Biochemist: Which surface of the target does this minibinder cover?

Structural biologist: A largely helical, arginine-rich face of a DUF465 domain-containing protein from an unclassified Mesorhizobium. The 91-residue binder lays its first and fourth helices against it. Every structure and binding outcome we discuss is computed, not measured.

Biochemist: The target sequence is: MRGRNWIKALRQDEARQVRARIAELEQNLTSASAQNRQRRQEAGHELRNAKFRLERLEECIAAMG

The starting binder is: SRYQRIISRHLIRVTLLMAEFAEADDSPSEIRKIVRELTRMIRELERRLRSVLSDSERAMLDEVKRLAKTDLEAGLFAYDRFLLAVADQLN

Predicted structure:
């Protein structure tokens, strides 16, 4: 059966990857190595994008039941 | 923002269309129905986001249109990638 379940699994796997990236970015922002203002701003932007993407993936998963 | 809400709605819808495609069992009538809906979504997005799409994003959308007619599964996944690219650009 290649129905909704494999699409849901795909979105769930994508969400897991995005959660791992968010954790990495949050750790980077709290470390001493994140002292460069430009690098902190770039990481913050990427973190916002990742959080937006995770919220959308979670909404997609929820819509599939 | 308004643009992000449009992107969100389209991401949910394209996910559901992917699921419908997976269940269509190659039925021509179901395939045509999915093509029509994807086409409507593309036109809505072009109309509402025309002023903010980059040249590369416009090219991605042209490819989605072509794929929707020749390889619907690839077209659905291409639209998904397009929506995420626009969201990243606008965030």
């Amino acid at each position: 059966m290649r129905g909704r379940n494999w699409i849901k699994a795909l979105r769930q796997d994508e969400a897991r990857q995005v959660r791992a990236r968010i954790a990495e970015l949050e750790q980077n922002l709290t470390s001493a190595s994140a002292q460069n203002r430009q690098r902190r701003q770039e990481a913050g932007h990427e973190l916002r994008n990742a959080k937006f993407r995770l919220e959308r993936l979670e909404e997609c998963i929820a819509a599939m039941g | 923002s308004r643009y992000q809400r449009i992107i969100s709605r389209h991401l949910i819808r394209v996910t559901l269309l992917m699921a419908e495609f997976a269940e269509a069992d190659d039925s021509p009538s179901e395939i045509r129905k999915i093509v029509r809906e994807l086409t409507r979504m593309i036109r809505e997005l072009e109309r509402r986001l025309r002023s903010v799409l980059s040249d590369s994003e416009r090219a991605m959308l042209d490819e989605v249109k072509r794929l929707a007619k020749t390889d619907l599964e690839a077209g659905l996944f291409a639209y998904d990638r397009f929506l995420l690219a626009v969201a990243d650009q606008l965030n």

Each mutant is built on the running best and compared with it. What does the binder swap T15V do?

Structural biologist: It ranks far worse. T15, on helix 1, hydrogen-bonds to target R11 and nestles against target C60 and M64. Valine is similar in size but lacks the hydroxyl, which suggests that the hydrogen bond matters, though the mutant cannot be placed reliably on the target.

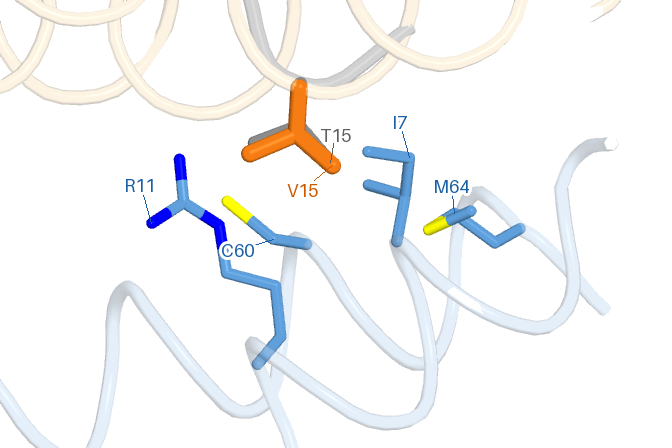
T15V is overlaid on the earlier pose, with the old side chain gray, the new one orange, and target I7, R11, C60 and M64 blue. Here and below, any dashes link polar atoms that lie close in one sampled model; the description keeps to bonds found in a majority of the models.

Biochemist: What about A19W, a turn farther along?

Structural biologist: That is a much poorer predicted binder. Alanine rests against target R4. Tryptophan keeps that contact, hydrogen-bonds to the R4 backbone and reaches target I7 and M64, but binder E23 loses touch with R4. The bulky ring may disturb the fit around it.

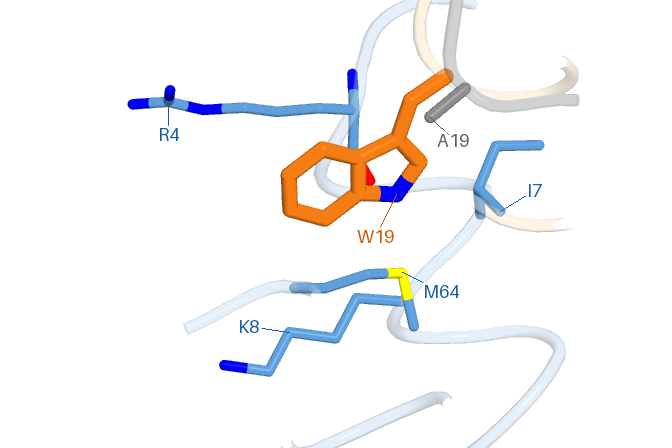
A19W is shown with target R4, I7, K8 and M64.

Biochemist: And D88Q, on helix 4?

Structural biologist: It is predicted to weaken binding greatly. Both side chains touch target N49, but neutral glutamine gives up the salt bridge to target R53, a likely cost in this design.

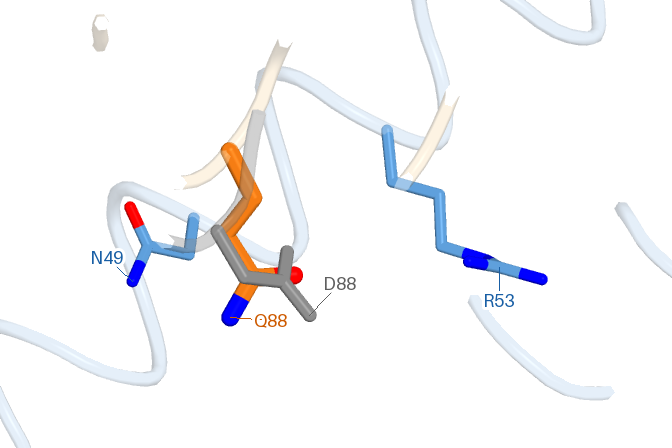
D88Q is shown beside target N49 and R53.

Biochemist: How do I12M and E23I fare together?

Structural biologist: The pair ranks far worse. On helix 1, I12 lies against target E59 and E23 against target R4. The mutant has no dependable docked arrangement, so I cannot describe its contacts or blame either swap alone.

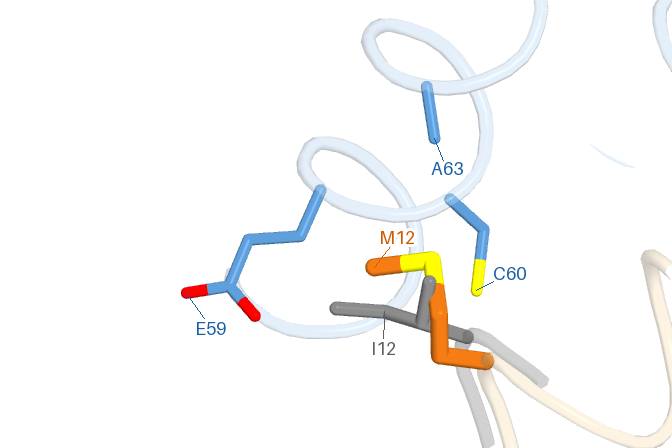
I12M is shown with target E59, C60 and A63.

Biochemist: What happens with I12L and N91Q?

Structural biologist: Together they are predicted to be very harmful. Besides reshaping the side chain next to target E59, they lengthen the binder's terminal loop residue, which hydrogen-bonds to target N49 and touches target F52. The new placement is too uncertain to show what survives.

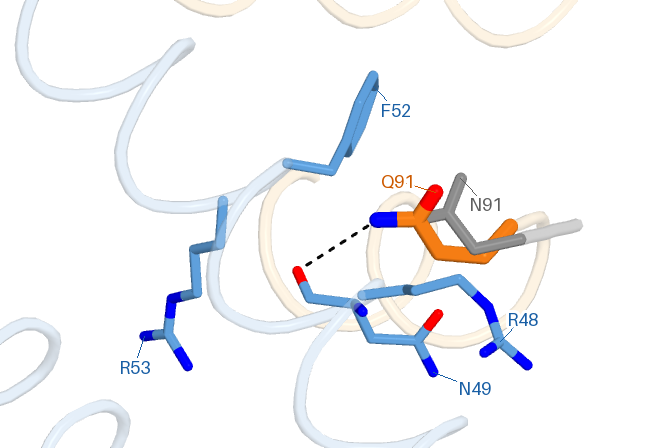
N91Q is shown among target R48, N49, F52 and R53.

Biochemist: What does S8A do?

Structural biologist: It ranks better and becomes the running best. Serine on helix 1 hydrogen-bonds to target R56, whereas alanine only grazes R56 and target E59. Binder A87 also eases away from target F52. These contacts don't explain the gain, but alanine's greater preference for helices might.

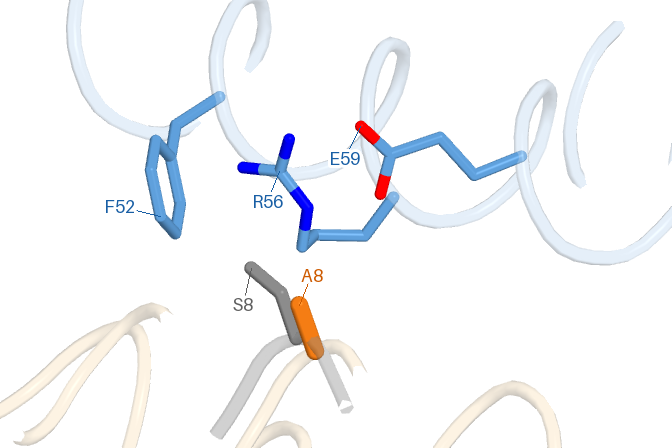
S8A is shown with target F52, R56 and E59.

Biochemist: With A8 in place, what about I12W plus T15W?

Structural biologist: Predicted binding is far weaker. In the running best, I12 meets target E59 and C60, while T15 hydrogen-bonds to target R11. The mutant yields no trustworthy complex. Two tryptophans may overcrowd this patch, and the threonine hydroxyl is gone too.

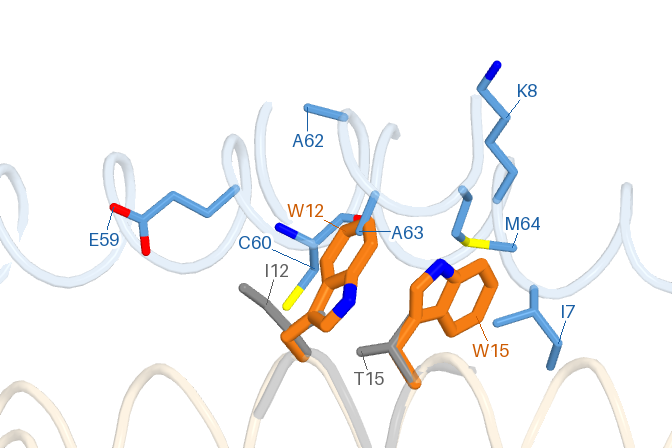
T15W and I12W are overlaid on the earlier pose near target I7, E59, C60, A63 and M64.

Biochemist: How does A87H fare?

Structural biologist: It ranks worse. Alanine on helix 4 only skims target F52. Histidine presses against F52 and target R56, but binder Q4 loses its own contact with F52, so the exchange may be unfavorable.

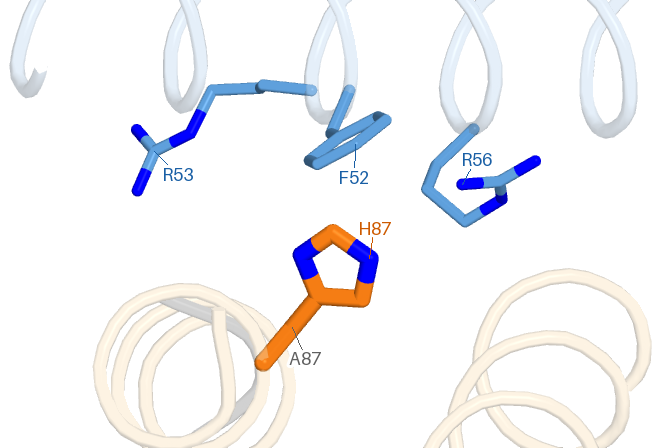
A87H is shown with target F52, R53 and R56.

Biochemist: And I12L on its own?

Structural biologist: It makes a far poorer predicted binder. Leucine keeps the contact with target C60 but loses target E59, although binder A87 regains target F52. Since leucine and isoleucine are equal in size, the position of the branch probably matters here.

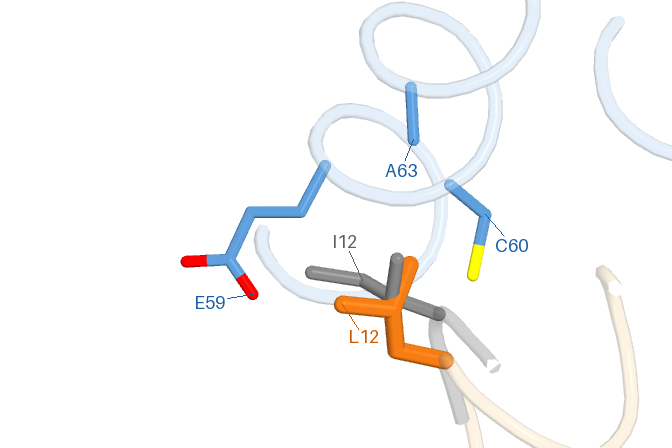
I12L is shown beside target E59, C60 and A63.

Biochemist: What about Q4F, early in helix 1?

Structural biologist: That swap is predicted to be very harmful. Either side chain sits against target F52. With phenylalanine, binder A87 gains contact with F52 while binder N91 loses it, and binder D80 is no longer close to the like-charged target E14. These mixed changes offer no clear reason for so large a drop.

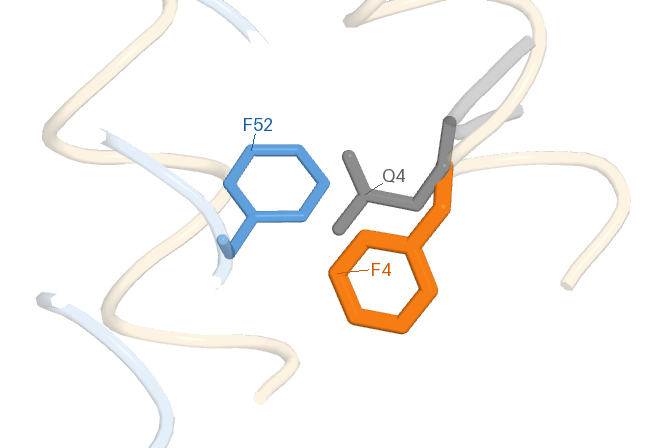
Q4F is shown next to target F52.

Biochemist: What comes of E23G with D80H?

Structural biologist: The mutant ranks far worse. In the running best, E23 touches target G3 and R4, and D80 on helix 4 forms a salt bridge with target R11, despite lying near target E14. No reliable arrangement emerges after the swaps. Removing two acids that face arginines could hurt, and glycine may loosen helix 1, but the effects cannot be separated.

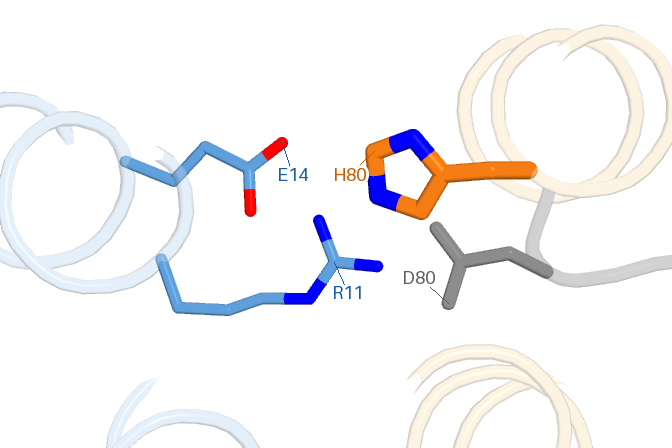
D80H is shown with target R11 and E14.

Biochemist: And L11V with E23D?

Structural biologist: This pair is predicted to strengthen binding, and both swaps join S8A in the running best. L11 leans on target R56, whereas the smaller valine only brushes target R11, R53, R56 and C60. Farther along helix 1, E23 simply touches target G3 and R4, but D23 makes a salt bridge with R4 and a hydrogen bond to its backbone. The shorter acid seems better placed, although neither swap is tested alone.

Elsewhere, binder A8, L16 and N91 settle against target R56, A63 and R48, respectively. Binder I12 loses target C60, and binder D88 loses its salt bridge to target R53, so that bridge appears dispensable in this setting.

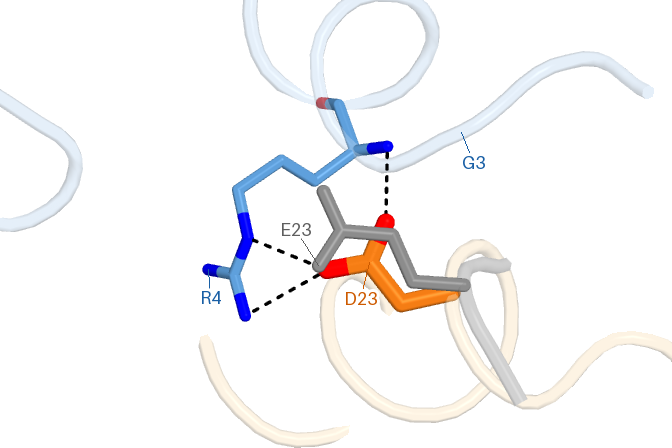
E23D is shown beside target G3 and R4.

Biochemist: From there, what do A22L and E73D do?

Structural biologist: They give a poorer predicted binder. A22 touches target G3, and leucine extends to target W6 and I7 as well. On helix 4, E73 grazes W6, while D73 has no lasting contact. Binder D23 moves its hydrogen bonding from the backbone of target R4 to that of target M1 and G3, and binder L16 leaves target A63. That shift may be the cost, but either swap could be responsible.

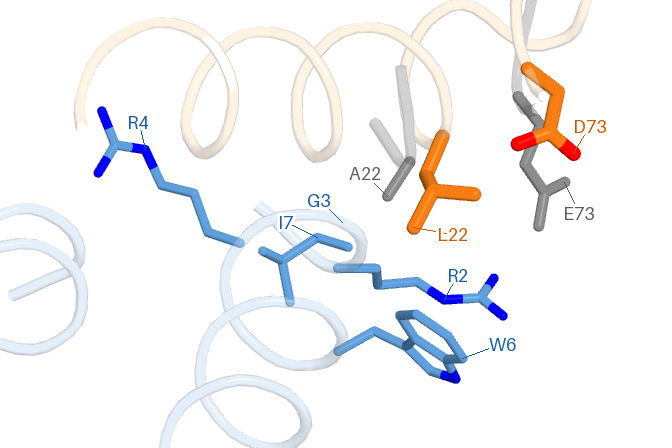
A22L and E73D are shown with target R2, G3, R4, W6 and I7.

Biochemist: How does A87H do on this running best?

Structural biologist: It is predicted to be harmful here too. Alanine now has no consistent partner, and histidine reaches target F52. However, binder D88 parts from target N49 and binder N91 from target R48. In both settings, the larger side chain seems to gain contact at its neighbors' expense.

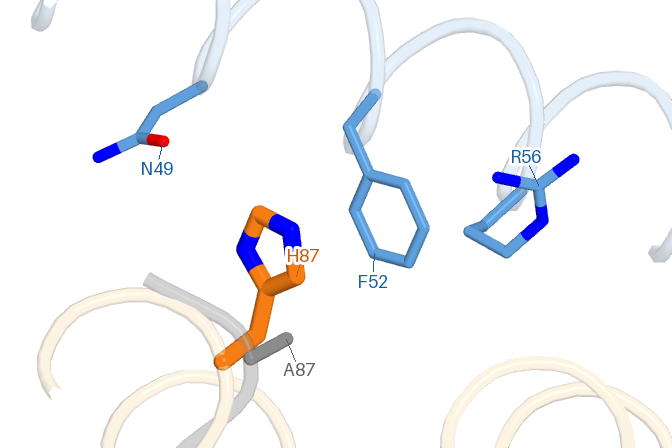
A87H is shown with target N49, F52 and R56.

Biochemist: What about L16I and A22K, both on helix 1?

Structural biologist: Predicted binding weakens sharply. L16 rests on target A63, while isoleucine scarcely reaches target M64. Lysine at 22 trades target G3 for W6. Binder D23 shifts to the G3 backbone, losing its salt bridge and hydrogen bond with target R4. A positive charge beside D23 might disrupt that pairing, though L16I may also contribute.

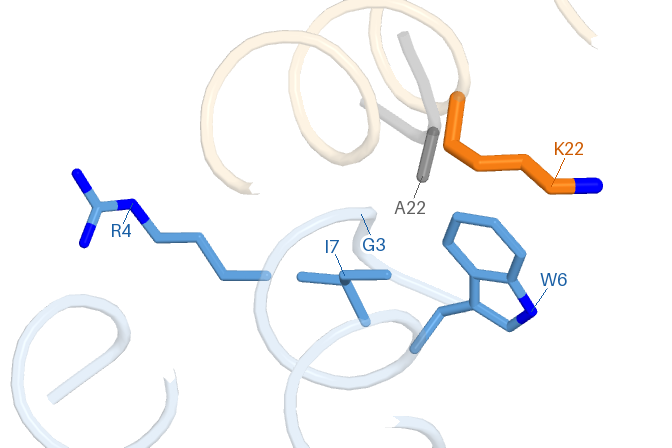
A22K is shown among target G3, R4, W6 and I7.

Biochemist: And L84F, on helix 4?

Structural biologist: It is predicted to be harmless, ranking about the same, and is not carried forward. Leucine lies along target R53, and phenylalanine adds target R56. Binder A22 and A87 pick up target W6 and F52, respectively, while binder N91 loses target R48. There seems to be room for a ring, with no clear benefit.

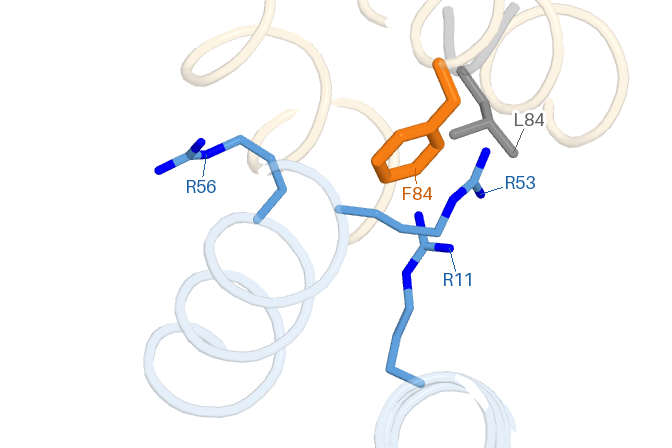
L84F is shown with target R11, R53 and R56.

Biochemist: Which design is best overall?

Structural biologist: The one carrying S8A, L11V and E23D. It ranks far better than the start, and its interface is predicted with confidence. Its sequence is: SRYQRIIARHVIRVTLLMAEFADADDSPSEIRKIVRELTRMIRELERRLRSVLSDSERAMLDEVKRLAKTDLEAGLFAYDRFLLAVADQLN

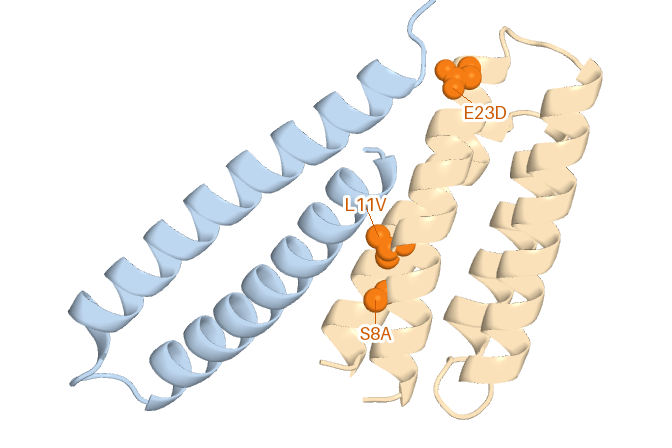
The whole final complex is shown with the target pale blue, the binder pale orange, and the side chains changed by S8A, L11V and E23D as orange spheres.

Biochemist: So what does this target want from a binder?

Structural biologist: The predictions favor polar partners for its arginines, set among closely fitting nonpolar side chains. On helix 1, that means threonine at 15 to hydrogen-bond with target R11, isoleucine at 12 against target E59, and alanine at 8 beside target R56. Aspartate at 23, paired with target R4, is favored in combination with valine at 11.

On helix 4, the best design keeps D80 for its salt bridge to target R11, and aspartate outranks glutamine at 88 in the starting design. Either leucine or phenylalanine suits position 84. Binder M18 and F77 cover the target's nonpolar W6, I7 and L10, and binder N91 hydrogen-bonds to target N49 and H45, though no mutant isolates their roles.

The predictions disfavor bulk in place of binder A19 or A87, phenylalanine at 4, and even the conservative I12L and T15V. Larger residues at 22 also fare poorly, though only tested in pairs. Extra contact alone is a poor guide on this surface, especially when it displaces a neighbor.